# Substitutions in a nanobody directed at a viral NFACT domain protein

The target is an NFACT RNA-binding domain-containing protein from a viral metagenome, possibly a single domain of it: MKMFTRYIPSIKDTIVYKKGRDAQDNFDLIDASKDNDIWFHIHGESSAHVVASIDDLKISLDKKQLRDIIKQGAVICKEQSSYKSSKNVPIVYTRIKNVEKSRPVGTVSIYDGKIIKI

The starting binder is a nanobody (VHH) of 122 residues: QVQLQESGGGLVQPGGSLRLSCSASGSISKILSMGWYRQALGKQRELVANIIGDSVADYIDSVKGRFTISRDNAKNMVYLQMNSLKPEDTAVYFCNAYVRLSGGGGPKEDYWGQGTQVTVSS

In silico complex, binder last:
Amino acid sequence: MKMFTRYIPSIKDTIVYKKGRDAQDNFDLIDASKDNDIWFHIHGESSAHVVASIDDLKISLDKKQLRDIIKQGAVICKEQSSYKSSKNVPIVYTRIKNVEKSRPVGTVSIYDGKIIKI
Amino acid sequence: QVQLQESGGGLVQPGGSLRLSCSASGSISKILSMGWYRQALGKQRELVANIIGDSVADYIDSVKGRFTISRDNAKNMVYLQMNSLKPEDTAVYFCNAYVRLSGGGGPKEDYWGQGTQVTVSS
């Protein structure tokens, strides 16, 4: 497990991101995440799972604030992958409540996934 | 029901050390994570370090190399060894546990200790 912090000026707060280091670590991260946390993954590839811990902010986020959080999470997800030097890498993201663990360990099914390219 | 009990806070000189302890007790099926947060006067509560599953998550940058989090799963204990303490480490330190409660398909709940004061002053 690895942790990243990012100050987000539009929120005036620091957001915590966490990354699993292996398949079991990714499952433990999902289990320890809250429903409204945001999950990130490289679209269509094997990669680490990243989660933005935002459920505990207890505030309503506007579109810009949420976009700023998502952009930083996608950047971290890409930087922590074998695609860190590539252009236009598709990052899929969704709320943790829309992530279901599957088999084998580290495999998930997602619902309402959205793509950001970075 | 889950209760967290913290101990080990106190007054210490700059460069000193403290060891915080936290025990979790109650109707726990599984501890999903345990960790330490802190809140300085007039500031928001911030994560210091946590353990997810059996894996240490990293530390916030300001404490890396000085603080060590550890867990005793057999005793449902988490510890924070704080070395080379600085005045900016002065805060109330809170234990947190995110747990799955006992019972099949039991809900996941967040629990907090009452906090323990750490004061670093000459």

The site on the target combines the N-terminal segment around Met1 and Met3, the strand residue Lys18, a helix containing Asp28, Leu29, Asp31 and Ala32, and the loop residues Ser33 and Lys34. The nanobody approaches it with all three CDRs and part of its framework. Residues are numbered sequentially along each chain, without an antibody numbering scheme. All structures and binding effects described here are computed, and none is measured. Each step makes substitutions in the template, the best binder so far, and is judged against it.

1. I52F replaces a CDR2 isoleucine that rests against target Met1, Lys18, Asp28 and Leu29. The substitution is predicted to be very harmful, and the variant cannot be placed on the target with confidence. A rigid aromatic ring may be too large for a position so closely surrounded.

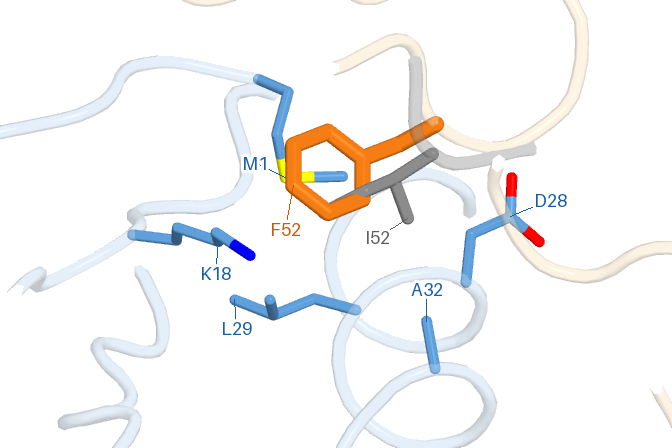
I52F overlaid on the template's pose near target Met1, Lys18, Asp28, Leu29 and Ala32, with the old side chain gray, the new one orange and target residues blue. Throughout, dashed lines are the polar contacts of just the one model drawn; the text follows the consensus of the predictions, so the two can differ.

2. L32I alters the CDR1 leucine lying against target Asp31 and Ala32. Predicted binding diminishes sharply, and no reliable pose emerges. Isoleucine matches leucine in size and hydrophobicity but branches closer to the backbone, so shape probably matters here.

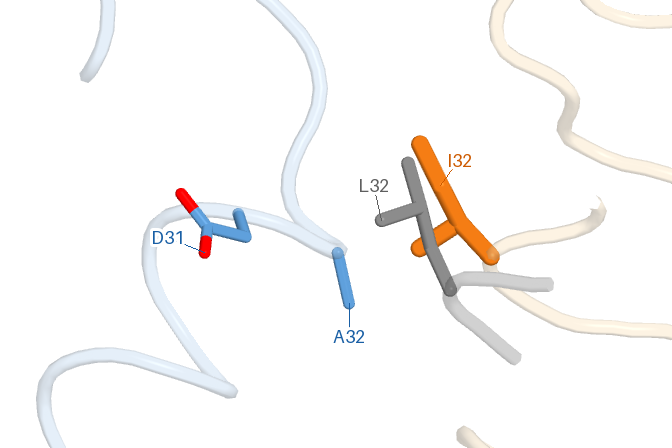
L32I beside target Asp31 and Ala32.

3. Y59S removes a CDR2 tyrosine that only grazes target Met3. The variant outperforms the template in silico and replaces it. Ser59 is equally peripheral, but binder Asn50 gains a hydrogen bond to target Lys18, Asp58 gains one to the target's Met3 backbone, and binder Ile60 meets target Thr5. Binder Ile52 loses contact with target Lys18, and binder Ala57 largely leaves target Met1. The smaller side chain may let its neighbours settle more favorably.

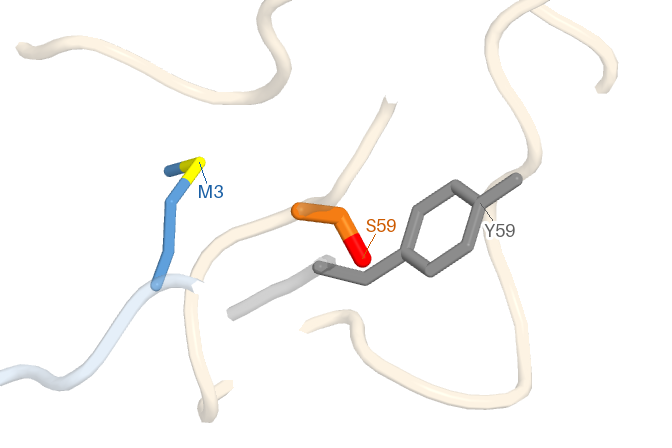
Y59S beside target Met3.

4. L32W/S59W puts tryptophan in place of both the leucine against target Asp31 and the serine skirting target Met3. The pair is predicted to diminish binding greatly, leaving the binder's placement uncertain. Either large ring could crowd the interface, and their effects cannot be separated.

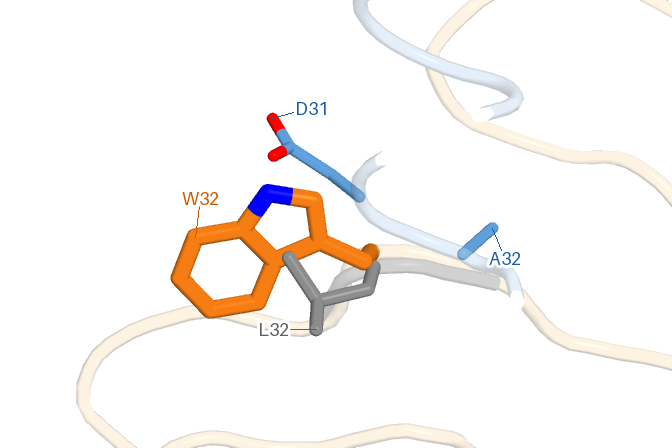
L32W overlaid on the template's pose near target Asp31 and Ala32.

5. S33M lengthens a CDR1 serine in marginal contact with target Ala32. In silico, it underperforms by a wide margin. The methionine does lie against Ala32, but the hydrogen bond from binder Asn50 to target Lys18 disappears. The added bulk may disturb a polar interaction worth more than the new packing.

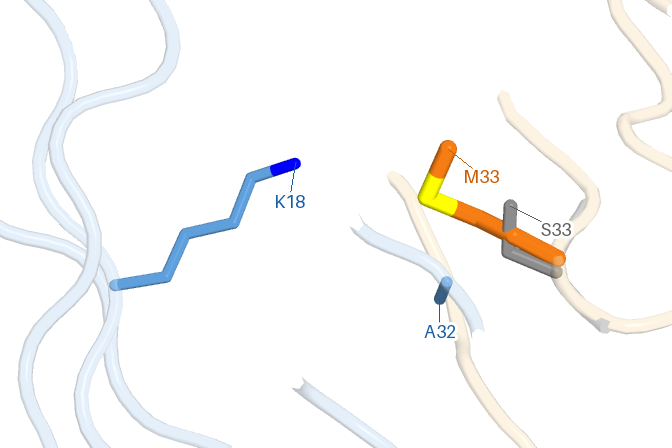
S33M with target Lys18 and Ala32.

6. N50H/D110T changes the CDR2 asparagine bonded to target Lys18 and the CDR3 aspartate that forms a salt bridge with target Lys34, close to the like charge of target Asp56. The combination is predicted to be very harmful. His50 keeps the hydrogen bond and adds packing with target Met1 and Met3, while Thr110 offers Lys34 only a neutral hydrogen bond. Binder Leu32 loses target Asp31, and binder Asp61 loses a hydrogen bond to target Thr5. The missing salt bridge is a plausible cause, although the histidine may contribute.

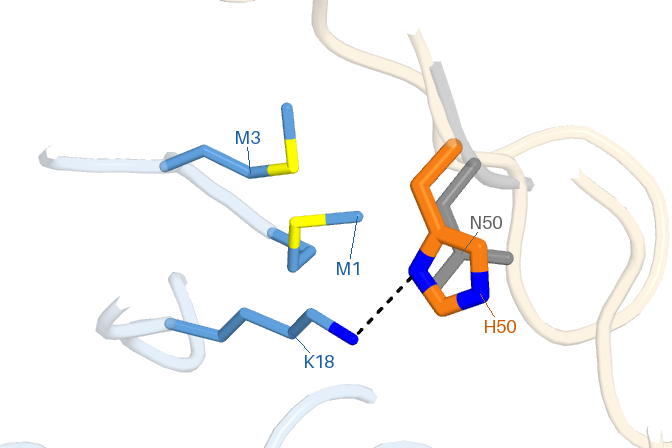
N50H with target Met1, Met3 and Lys18.

7. S59L enlarges the serine at the edge of target Met3. This is predicted to diminish binding. Leu59 remains peripheral while its surroundings rearrange: binder Ile52 and Ala57 meet target Lys18, and binder Asp58 forms a salt bridge with it. The Asn50 and Asp58 hydrogen bonds gained in step 3 are lost, as is the packing of framework Leu47 against target Met3. Since serine fares better than both tyrosine and leucine, position 59 appears to favor a small side chain.

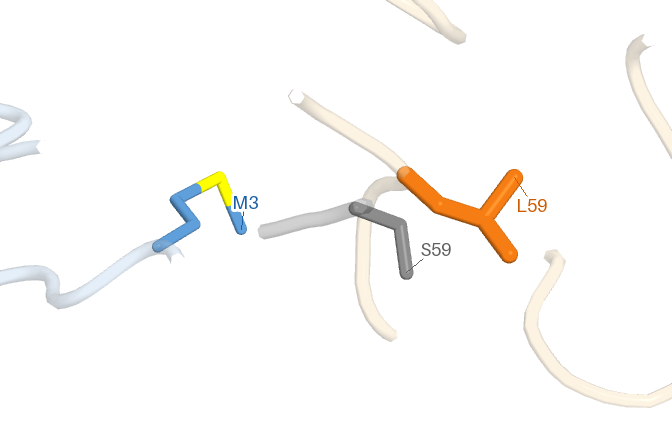
S59L beside target Met3.

8. I52T/Y98R replaces the isoleucine now touching target Met1, Asp28, Leu29 and Ala32, together with a CDR3 tyrosine lying against target Ala32 and Lys34. The variant underperforms badly in silico and has no dependable pose. Threonine offers less hydrophobic surface, and arginine could repel Lys34, so either might be responsible.

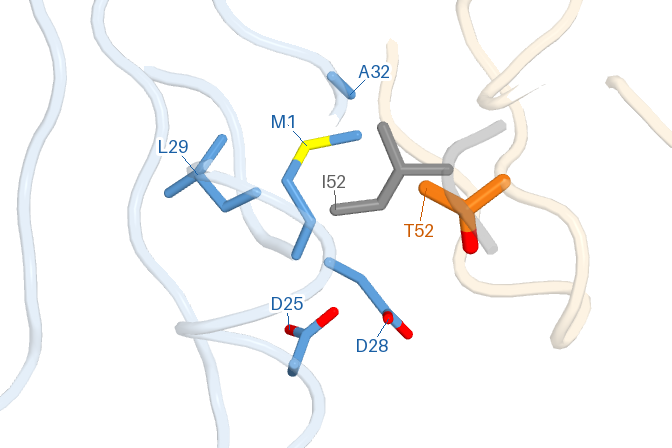
I52T overlaid on the template's pose near target Met1, Asp25, Asp28, Leu29 and Ala32.

9. V56I adds a methylene group to the CDR2 valine against target Met1. Modest as it is, the substitution is predicted to be very harmful. Ile56 retains Met1 and also reaches target Asp25. A hydrophobic group near that carboxylate may be unfavorable, but the contacts do not explain so large a loss.

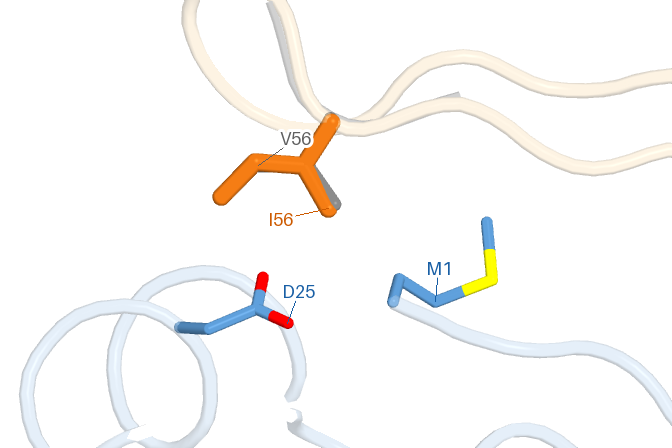
V56I with target Met1 and Asp25.

10. N50K exchanges the asparagine hydrogen-bonded to target Lys18 for lysine. A large fall in binding is predicted, and the complex is no longer modelled with confidence. Repulsion between the two positive side chains is the likely reason, perhaps compounded by the greater length of lysine.

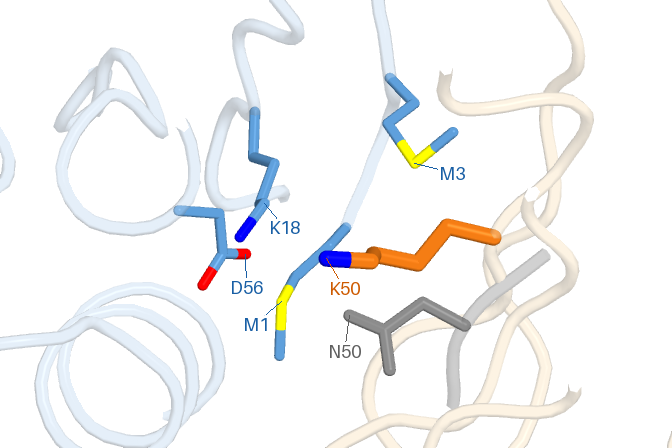
N50K with target Met1, Met3, Lys18 and Asp56.

11. D110E extends the aspartate paired with target Lys34. The substitution is predicted to be harmless but brings no clear gain, so the template keeps aspartate. Glu110 preserves the salt bridge and remains near target Asp56, while binder Lys108 adds packing with target Asp31 and a hydrogen bond to the backbone of target Ser33. The flexible target lysine can apparently accommodate either acid.

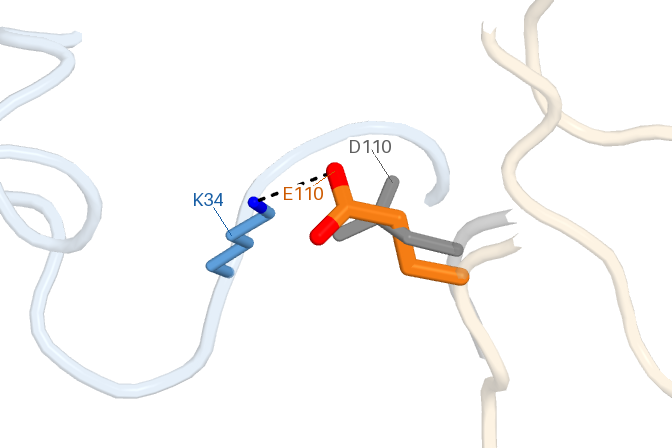
D110E beside target Lys34.

12. L32F/D110E repeats that extension opposite target Lys34 and also replaces the leucine against target Asp31. This variant falls far below the template in silico, without a trustworthy pose. Because D110E alone is tolerated, phenylalanine is the probable cause, again suggesting a close requirement for shape at position 32.

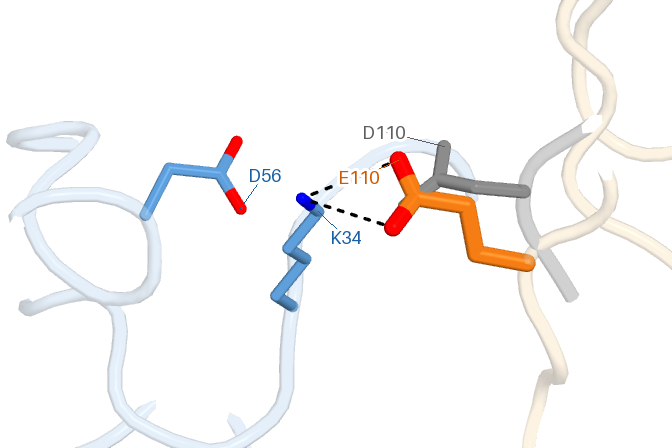
D110E with target Lys34 and Asp56.

13. D110N converts the aspartate between target Lys34 and Asp56 into its neutral amide. It is predicted to diminish binding severely. Asn110 loses the salt bridge and scarcely reaches Lys34. Together with step 11, this implies that charge matters more than length here, and that attraction to Lys34 outweighs any repulsion from Asp56.

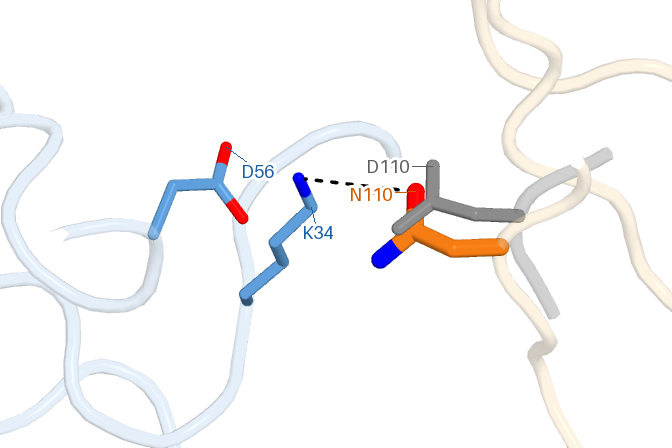
D110N with target Lys34 and Asp56.

14. R100N/K108Y replaces two CDR3 residues, an arginine that brushes target Asp31 and a lysine hydrogen-bonded to its backbone. The pair is predicted to be highly harmful, and the binding arrangement is left unresolved. Removing positive charge beside an acidic helix may be costly, though neither substitution is tested alone.

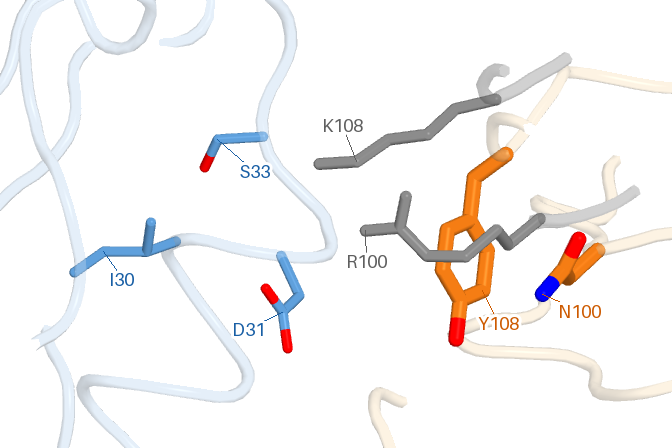
R100N/K108Y overlaid on the template's pose near target Ile30, Asp31 and Ser33.

15. I52L/D58N alters the isoleucine between target Met1 and the helix, and the CDR2 aspartate that lies along target Lys2 and Met3 and bonds to the Met3 backbone. The variant performs about as well as the template in silico and is not adopted. Its pose is different, however: Leu52 skims target Thr107, Val108, Ser109 and Ile110, and Asn58 skims target Gly44. The result therefore does not show that the original interface tolerates either substitution.

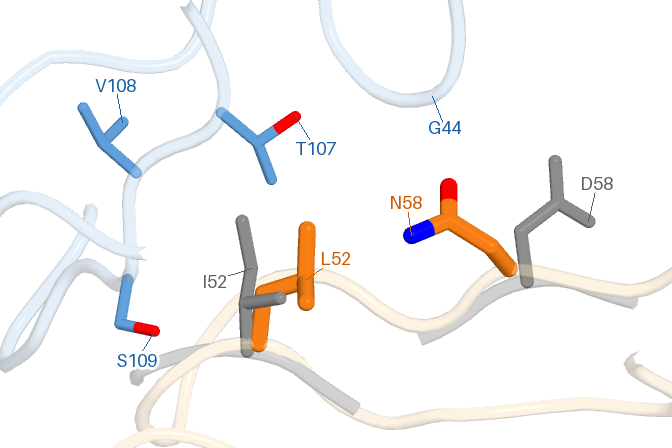
I52L/D58N with the template overlaid on the new pose, near target Gly44, Thr107, Val108 and Ser109.

16. N50D/A57P replaces the asparagine bonded to target Lys18 and a CDR2 alanine in faint contact with target Met1. The pair is predicted to boost binding, and the variant becomes the template. Asp50 forms a salt bridge with Lys18 and lies against target Met3. Pro57 stays peripheral, but binder Val56 gains a backbone-to-backbone hydrogen bond with Met1. Charge complementarity and a stiffer loop could both help, and the gain cannot be assigned to either alone.

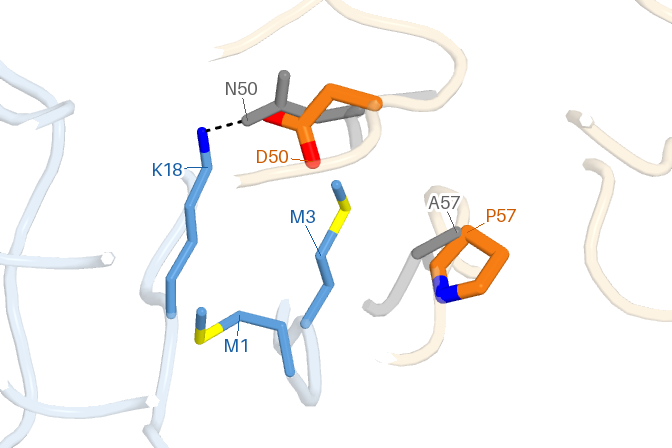
N50D/A57P with target Met1, Met3 and Lys18.

17. D50P/D58G removes the aspartate paired with target Lys18 and the one bonded to the target's Met3 backbone. The variant underperforms heavily in silico. Pro50 still touches Met3 but cannot form the salt bridge, and Gly58 hardly reaches the target. Binder Ile52 shifts from target Leu29 to Lys18, binder Ile60 leaves target Thr5, and the Val56 backbone bond is lost. New contacts from binder Ser55 and Pro57 to target Met1 apparently cannot make up for the missing polar anchors.

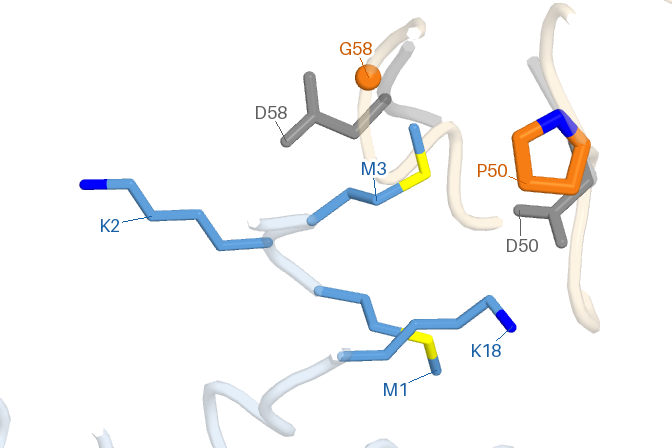
D50P/D58G with target Met1, Lys2, Met3 and Lys18.

18. L32N introduces a polar amide in place of the leucine against target Asp31 and Ala32. The predicted effect is strongly harmful, although Asn32 touches the same residues. Taken with the earlier variants, this suggests that the position needs both the hydrophobicity and the shape of leucine.

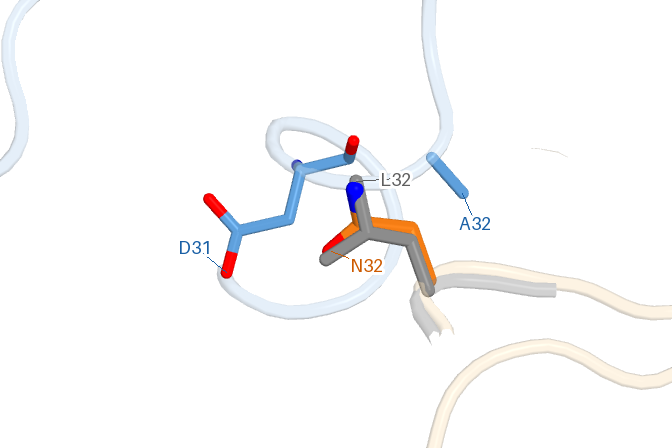
L32N beside target Asp31 and Ala32.

19. I52L/S55K changes the isoleucine touching target Met1, Asp28, Leu29 and Ala32, and a CDR2 serine against Met1. Binding is predicted to diminish greatly. Leu52 keeps Met1 and Leu29 and meets target Lys18, but loses Asp28 and Ala32, while Lys55 trades Met1 for a salt bridge with target Asp22. That probably exposed ion pair may be poor compensation for the lost packing, though the substitutions are not separated.

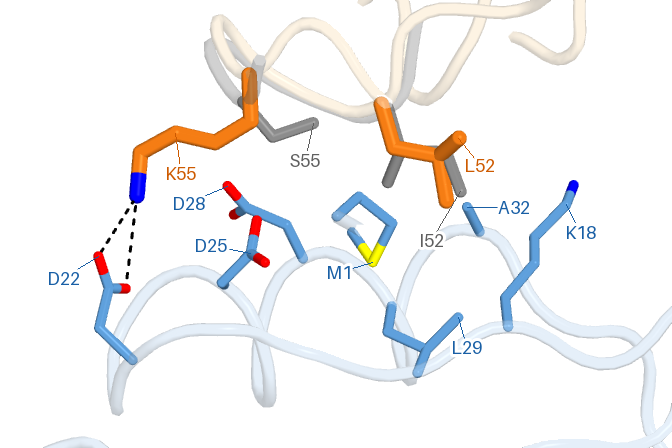
I52L/S55K with target Met1, Lys18, Asp22, Asp25, Asp28, Leu29 and Ala32.

The best design overall is that of step 16, which carries N50D/A57P/Y59S. It far outperforms the starting nanobody in silico, and its interface is predicted with confidence. Its sequence is: QVQLQESGGGLVQPGGSLRLSCSASGSISKILSMGWYRQALGKQRELVADIIGDSVPDSIDSVKGRFTISRDNAKNMVYLQMNSLKPEDTAVYFCNAYVRLSGGGGPKEDYWGQGTQVTVSS

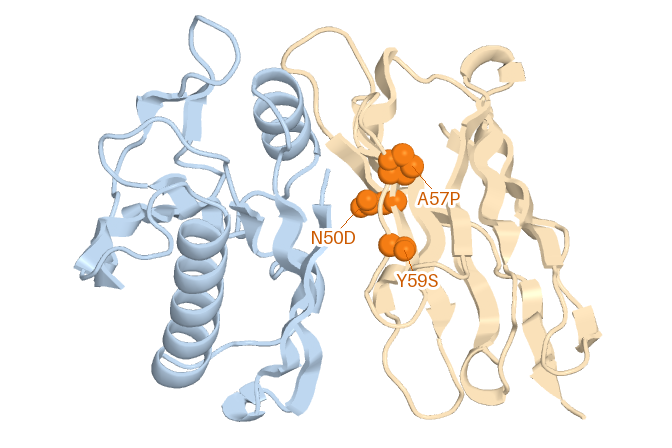
The final complex, with the target pale blue, the binder pale orange and side chains that differ from the start shown as orange spheres.

For this target, the predictions favor acidic side chains opposite its lysines: aspartate at binder position 50 for Lys18, and aspartate or glutamate at 110 for Lys34. They also favor closely fitted aliphatic residues, with Leu32 against target Asp31 and Ala32, and Ile52 between target Met1 and the helix. The target's N-terminal segment is held by hydrogen bonds from binder Val56, Asp58 and Asp61, and by packing from Leu47, Ser55 and Ile60. A small serine at 59 appears to permit this arrangement, and proline at 57 is compatible with it. Binder Tyr98 and Lys108 complete the contact with the helix and following loop, although each is changed only as part of a pair.

The predictions disfavor aromatic rings at 32 and 52, altered branching or polarity at 32, added bulk at 33, 56 and 59, a positive charge at 50, and loss of the negative charge at 110. Additional contacts are not enough to improve predicted binding, particularly when they come at the expense of existing hydrogen bonds or close packing.